Design review of a minibinder against a Burkholderiales DUF4279 domain-containing protein

The starting design is an 84-residue minibinder that lays its beta strands against a mostly beta-stranded face of the target, a DUF4279 domain-containing protein from Burkholderiales. All structures and binding outcomes here are computational estimates, and none has been measured.

Target sequence: MESNNPPNFITLDVEIVSDEDLTLLANYFEKSAFVLGNQQVGDLYYLSLEPGWSDEEKTPESCARFFVEAIATLPRELKELWDRAKSRTFDFGFESGNVQPYYRGEISQQTLVKVVAVGASVTITIYQLSSPEEGSA

Starting binder sequence: ESRIATFKGIFYDKDGNKIRIKVIVDLDNLEEYDYYLSSRYSGDFTAEVEVTDDDVVVKLTDKNGNIYTLTFDVDTGSPTFEVQ

Predicted starting complex, target first:
Amino acid sequence: MESNNPPNFITLDVEIVSDEDLTLLANYFEKSAFVLGNQQVGDLYYLSLEPGWSDEEKTPESCARFFVEAIATLPRELKELWDRAKSRTFDFGFESGNVQPYYRGEISQQTLVKVVAVGASVTITIYQLSSPEEGSA
Amino acid sequence: ESRIATFKGIFYDKDGNKIRIKVIVDLDNLEEYDYYLSSRYSGDFTAEVEVTDDDVVVKLTDKNGNIYTLTFDVDTGSPTFEVQ
């Protein structure tokens, strides 16, 4: 029951770092996404977003498509806030697995063009899942 | 000019729920940090975070007293995980 965990996609986090308060952008996205964090550390502000609940299967493509459309249609003042950020990142998260088969997901060329068009970069985070493995003490 | 680091991890709690954590730290001022959990779990834990030059240690205590500890190596970002 617990022996097989193939690699899989978890979610997309959209992360924004700015020297300006991002609360207006966070409030806008609360209607359609999860605001994971809206935080200040040092002189910088960090906003982290995840797609909201949907009946559509959560894939790299569907998650990226949701956010590129949402960002492209931001009201002018919020789009300017997004554009002034120091960084804008689409972070695709995956679990590593312990069995075959490999995970294969696709982000279409059309969607990738739109990620670039909204000024975002892409990162990939692969989480290693461990049961509590307590030989370490 | 501050050096800001982020650390991301994932663990399973005692009920088998998959929980993600992110910690943001100012490496030039270690008192300045913040963290989040997957949003549906943010209220389920009491968190203690200790930041040093070498490690970021996050201890999460659930309402039953189980303690989940993630330790991130500051240089590599690699986490380790323990349950008490």

The binder's Lys8, Arg20 and Lys22 face an acidic patch formed by the target's Asp13, Glu15, Glu50 and Asp91. On one side, binder Ile10, Tyr12 and Lys18 meet the area around target Glu95 and Tyr127, and binder Phe81 and Val83 rest on target Pro132. On the other, binder Ile24 and residues 32 to 36 lie along the target's stretch from Leu36 to Ser48. Each mutant is made from the working design, the best so far, and compared with it.

The first mutant combines Y36D and L37M in the binder's third strand. Tyr36 lies against target Leu36 and Ser48, while Leu37 only grazes that leucine. The variant is one to drop, with weaker predicted binding. The binder settles into a different pose, with Asp36 brushing target Ser130 and Met37 finding no lasting partner. A short, charged aspartate is probably a poor cover for a leucine, though the edits cannot be separated.

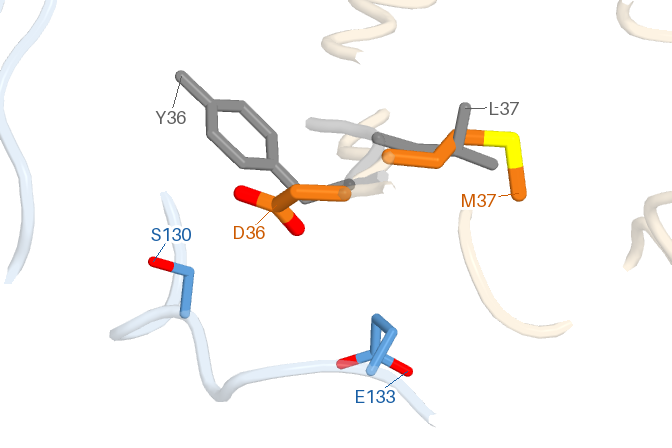
Y36D and L37M near target Ser130 and Glu133, with the designs superimposed, old side chains in gray, new ones in orange and target residues in blue. Only one of the repeated predictions is pictured each time, with dashes for its possible hydrogen bonds; the text counts only contacts that most of the models share.

The next pairs I10F with I24V. Binder Ile10, in the first strand, rests on target Tyr127, and Ile24, in the second, on target Val41 and Tyr46. Predicted affinity turns out far lower, and the model cannot place the binder with confidence. The phenylalanine may crowd its site, the shorter valine may leave a gap, or both.

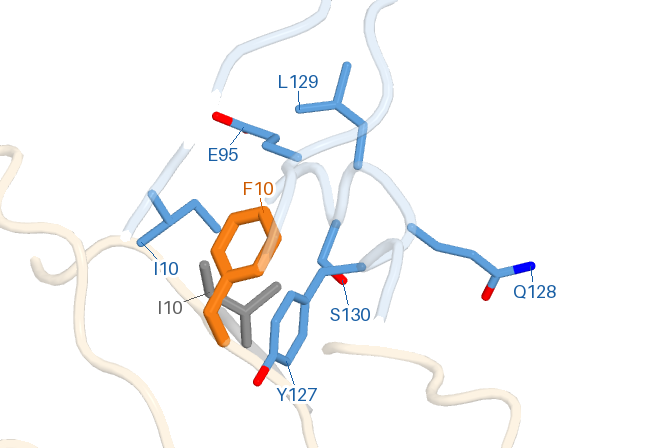
I10F with target Ile10, Glu95 and Tyr127 to Ser130.

Y35I changes a third-strand residue whose backbone hydrogen-bonds to target Gln39. Put simply, the edit is expected to make the binder stick far less tightly. No reliable pose emerges. Isoleucine has the same backbone groups as tyrosine, so the original contact does not explain the loss.

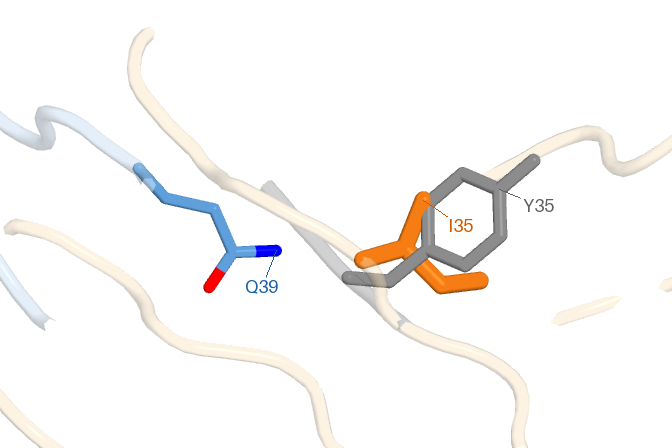
Y35I beside target Gln39, with the designs superimposed.

E32Y replaces a loop glutamate that hydrogen-bonds to the backbone of target Gly42. In summary, it is a large predicted setback. Again the binder has no dependable placement. A carboxylate is a good acceptor for a backbone NH, and a bulky phenol probably cannot take its place in this loop.

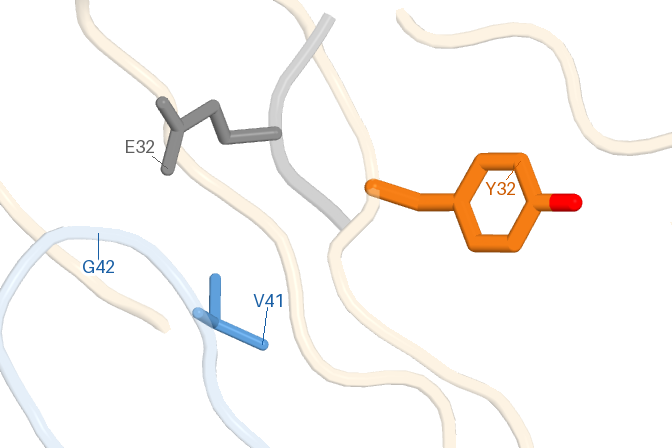
E32Y beside target Val41 and Gly42, with the designs superimposed.

Y35R returns to the tyrosine whose backbone bonds to target Gln39. Taken alone, this variant may well bind less tightly than the working design, by the model's estimate. Arg35 holds no consistent target contact, although binder Tyr36 gains one with target Gly37. Since two unlike replacements both do worse, the tyrosine may help hold this strand in shape.

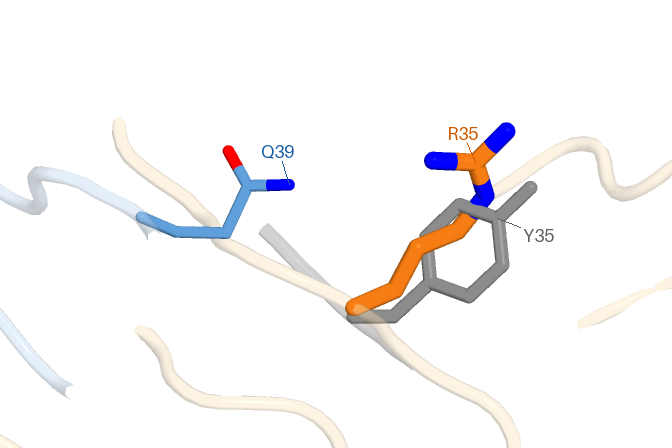
Y35R beside target Gln39.

I24V next appears with L37F, changing the isoleucine on target Val41 and Tyr46 and the leucine that skims target Leu36. This is another to drop, as it is predicted to bind far worse. The pose changes, and neither new residue stays in touch with the target. Both mutants containing I24V fare badly, which suggests the isoleucine's extra carbon matters, but each has a second edit.

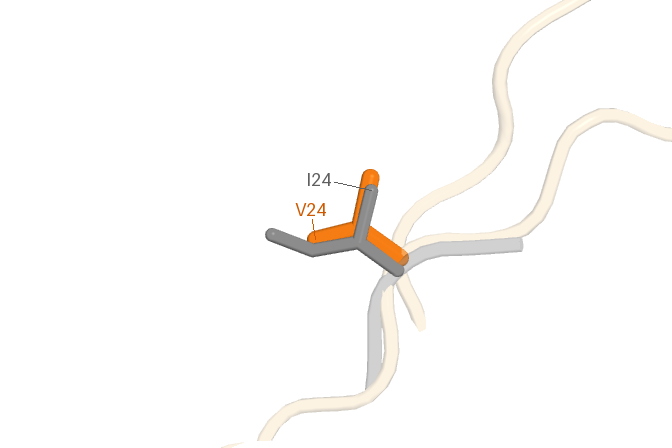
I24V with the designs superimposed and no target residue close enough to draw.

K8E and Y36H come together. Binder Lys8 forms salt bridges with target Asp13, Glu15 and Asp91 and leans on Tyr127, while binder Tyr36 covers target Leu36 and Ser48. Computed affinity comes out far lower. The binder shifts to another pose, with Glu8 near the like charge of target Glu50 and His36 lacking a stable contact. Repulsion from the acidic patch is the likely cause, though the histidine may contribute.

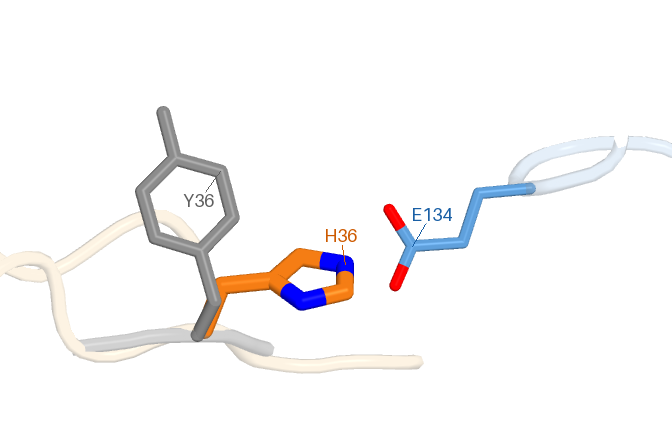
Y36H near target Glu134, with the designs superimposed.

Another mutant combines I10Y and R20K. Binder Ile10 and Arg20 both rest on target Tyr127, and the arginine also pairs with target Asp13 and Glu50. Together the edits are predicted to loosen the binder's hold greatly, and no trustworthy pose is found. Lysine preserves the charge, so suspicion falls on a ring at position 10, which I10F also introduced. Neither ring is tested alone.

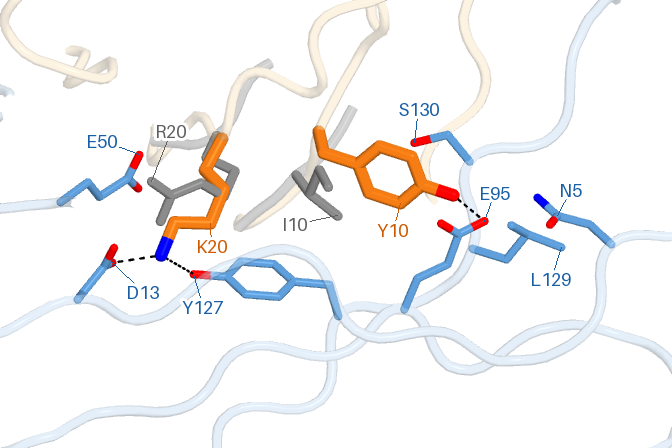
R20K and I10Y with target residues including Asp13, Glu50, Glu95 and Tyr127.

D34M and Y36M alter the third strand, where Asp34 touches target Gln39 and Tyr36 meets target Leu36 and Ser48. The pair is a predicted improvement and becomes the working design. Met34 spreads across target Gly37, Gln39, Val41 and Tyr46, and Met36 lies on target Leu36 and Gly37. The backbone bond to target Gln39 passes from binder Tyr35 to Tyr33, and binder Asp26 reaches target Gly42. Binder Lys8 trades its bridge to target Asp13 for a hydrogen bond to Thr125. Flexible, nonpolar side chains probably suit this largely hydrophobic patch, but neither methionine can be credited alone.

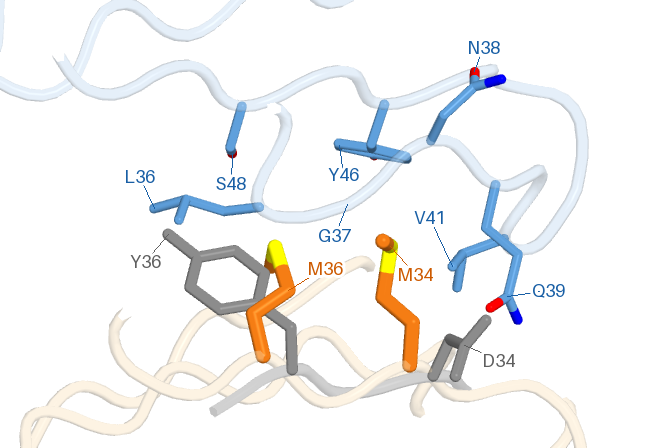
Y36M and D34M with target Leu36 to Gln39, Val41, Tyr46 and Ser48.

F81L changes the binder's seventh strand, where Phe81 sits on target Pro132. On its own, this variant is predicted to bind less tightly than the working design, so Phe81 stays. Leu81 touches target Ser130, Ser131 and Pro132, and there are small gains elsewhere, but binder Asp26 and Glu32 lose target Gly42 and binder Lys18 stops packing against target Glu95. Those distant losses may reflect a small shift of the whole binder.

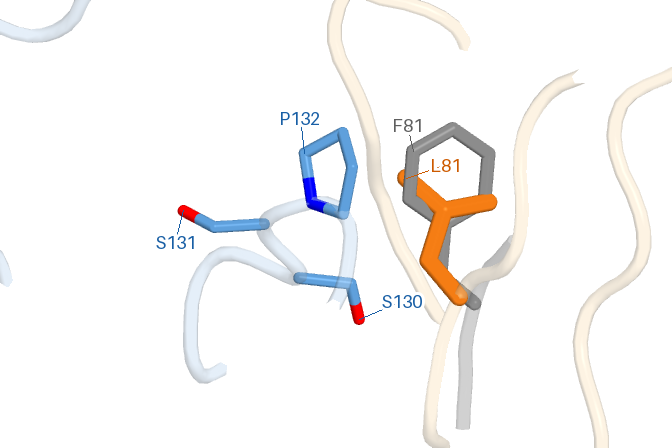
F81L with target Ser130, Ser131 and Pro132.

E32D shortens the loop residue that bonds to the backbone of target Gly42. This variant is a keeper, predicted to bind better, and it becomes the working design. Asp32 retains the hydrogen bond and adds contact with target Val41, although binder Asp26 loses Gly42. The shorter arm probably holds the same carboxylate closer and with less freedom, which also fits the poor showing of tyrosine here.

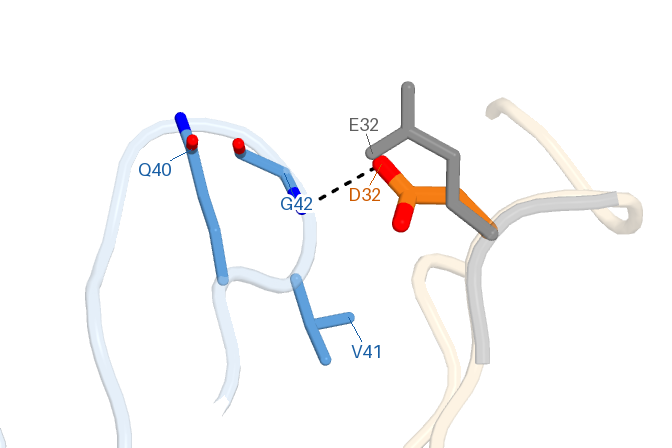
E32D with target Gln40, Val41 and Gly42.

I10L swaps isomers at a binder position that rests on target Tyr127 and now makes a backbone hydrogen bond to target Ser130. Predicted affinity is essentially unchanged, so Ile10 stays. Leu10 keeps both contacts and also reaches target Glu95, and binder Tyr12, Thr80 and Phe81 pick up contacts to no net benefit. The site seems to accept a medium-sized aliphatic side chain of either shape.

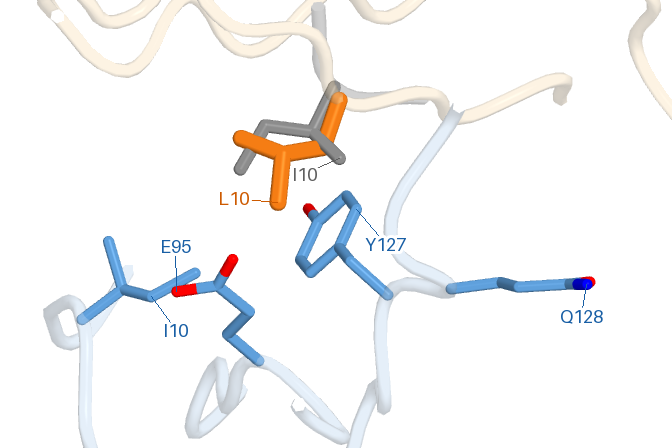
I10L with target Ile10, Glu95, Tyr127 and Gln128.

S39G removes the side chain of a loop serine that touches target Phe34. Put simply, it is expected to make the binder stick more tightly, and it joins the working design. Gly39 makes a backbone hydrogen bond to target Glu50. Binder Lys22 adds a salt bridge to target Asp13, binder Met34 reaches target Asn38, and binder Phe81 reaches target Ser130. Glycine's freedom probably lets the loop turn its backbone toward the glutamate.

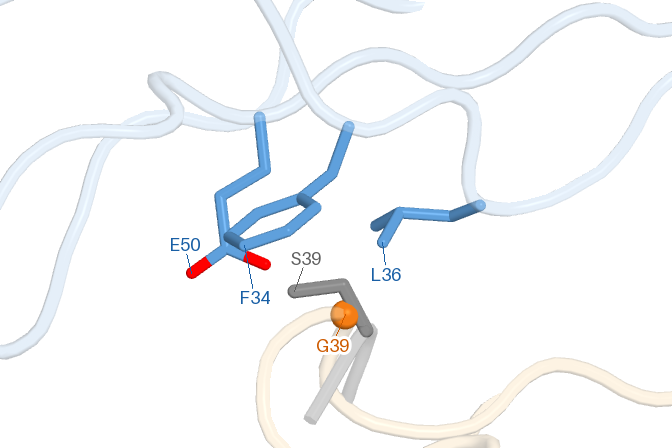
S39G with target Phe34, Leu36 and Glu50.

S38Y enlarges the neighbouring loop serine, which only brushes target Leu36 and Glu50. The predicted result is a large setback, and Ser38 is retained. Tyr38 presses against target Asp13 and Leu36, while binder Lys22 loses its bridge to Asp13, Arg20 its hydrogen bond to target Tyr127, and Tyr12 its contact with target Met1. The ring seems to intrude on the charged network, costing more than its packing returns.

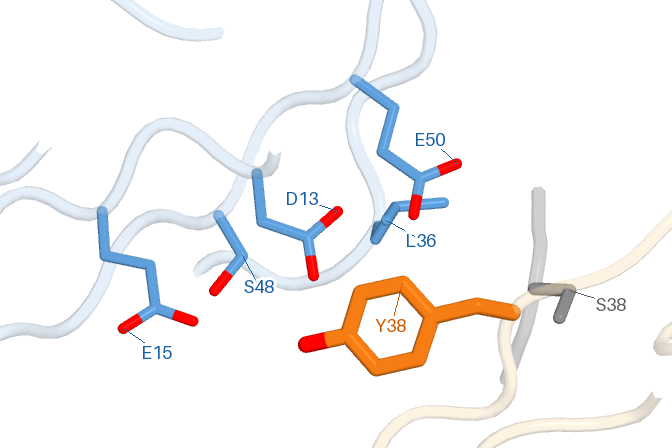
S38Y with target Asp13, Glu15, Leu36, Ser48 and Glu50.

F81L is tried on the current working design, where Phe81 touches target Ser130 and Pro132. Here the model suggests it may well bind about as tightly, and it is not adopted. Leu81 lies on target Ser131 and Pro132 and forms a backbone-to-backbone hydrogen bond with Glu133, while binder Met34 loses target Asn38. The effect of this edit evidently depends on the rest of the binder, and in neither setting does leucine beat phenylalanine.

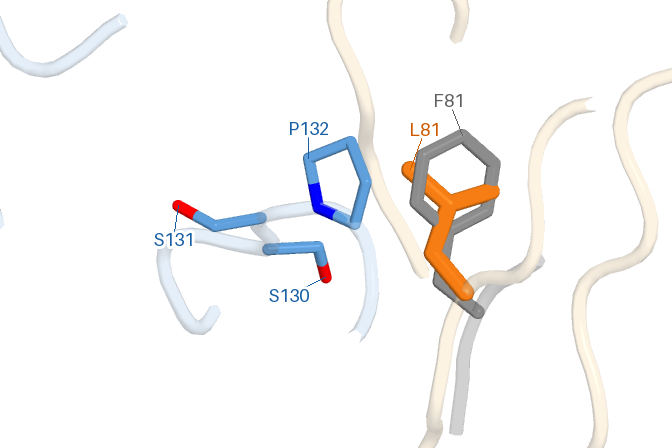
F81L with target Ser130, Ser131 and Pro132.

R20K is now made alone. Binder Arg20 rests on target Ile10 and Tyr127, hydrogen-bonds to that tyrosine, and bridges to Asp13 and Glu50. The variant brings no predicted gain or loss, so Arg20 stays. Lys20 keeps the Asp13 bridge and lies against target Thr11 and Tyr127, but gives up Glu50, and binder Lys22 loses its own bridge to Asp13. A long, positive side chain appears sufficient, which points further toward I10Y as the trouble in the earlier pair.

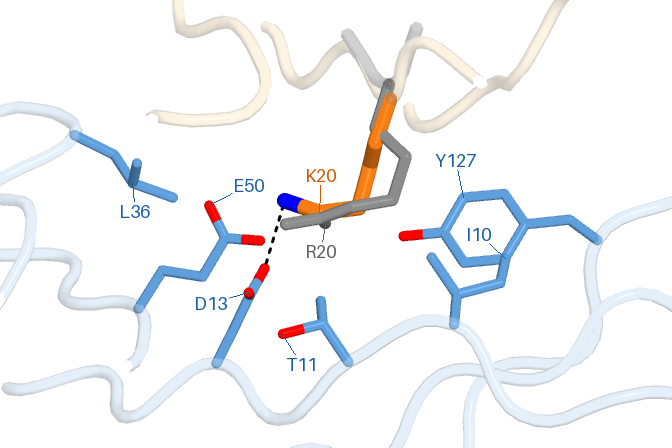
R20K with target Ile10, Thr11, Asp13, Leu36, Glu50 and Tyr127.

R20Q and D32E change that same arginine, with its bridges to target Asp13 and Glu50, and the aspartate that meets target Val41 and Gly42. Predicted affinity turns out lower, and neither edit is kept. Gln20 touches only target Ile10, while Glu32 holds the Gly42 bond but loses Val41. Binder Lys8 also loses its bond to target Thr125. Removing the positive charge probably hurts, but D32E undoes an earlier gain, so the cost cannot be assigned to either edit.

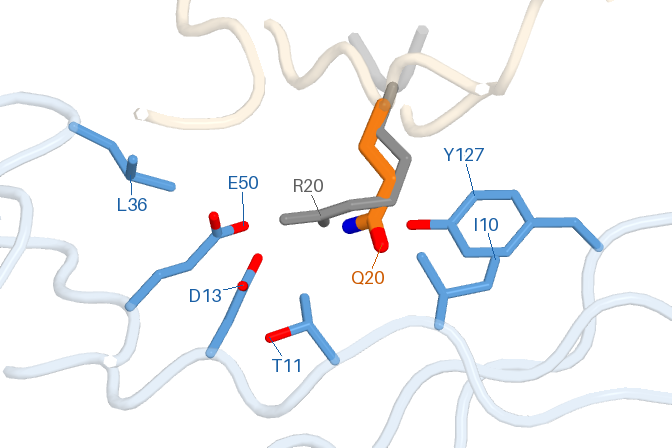
R20Q with target Ile10, Thr11, Asp13, Leu36, Glu50 and Tyr127.

The best design overall carries E32D, D34M, Y36M and S39G. It is predicted to bind far better than the starting design, and its interface is modelled with confidence.

Final binder sequence: ESRIATFKGIFYDKDGNKIRIKVIVDLDNLEDYMYMLSGRYSGDFTAEVEVTDDDVVVKLTDKNGNIYTLTFDVDTGSPTFEVQ

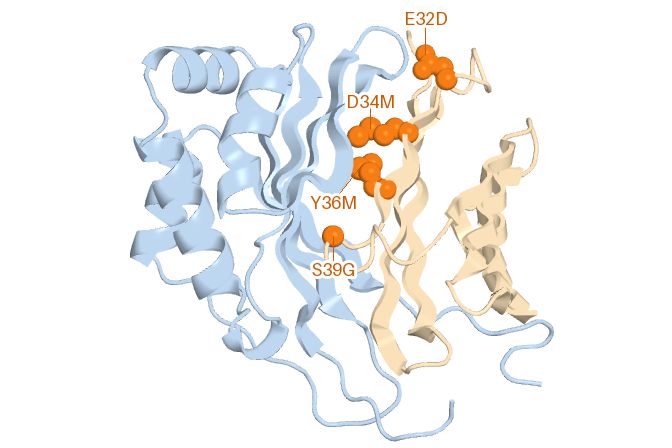
The final complex, with the target in pale blue, the binder in pale orange and the side chains that differ from the start as orange spheres.

The predictions favor a binder that meets the target's Asp13, Glu15, Glu50 and Asp91 with positive side chains at positions 8, 20 and 22, where arginine and lysine serve about equally at 20. Against target Tyr127, they favor isoleucine or leucine at binder position 10, with Tyr12 and Lys18 engaging target Glu95 nearby. The patch around target Leu36, Val41 and Tyr46 appears to want nonpolar cover, supplied by binder Ile24 and the methionine pair at 34 and 36. In the binder's loops, aspartate is preferred at 32 to reach the backbone of target Gly42, along with a small residue at 38 and glycine at 39 beside target Glu50. Binder Tyr35 and Phe81 are best left in place.

The predictions argue against tyrosine at binder positions 32 and 38, and against isoleucine or arginine at 35. On the weaker evidence of paired edits, they also discourage aromatic rings at 10, valine at 24, aspartate or histidine at 36, a negative charge at 8 and loss of the positive charge at 20.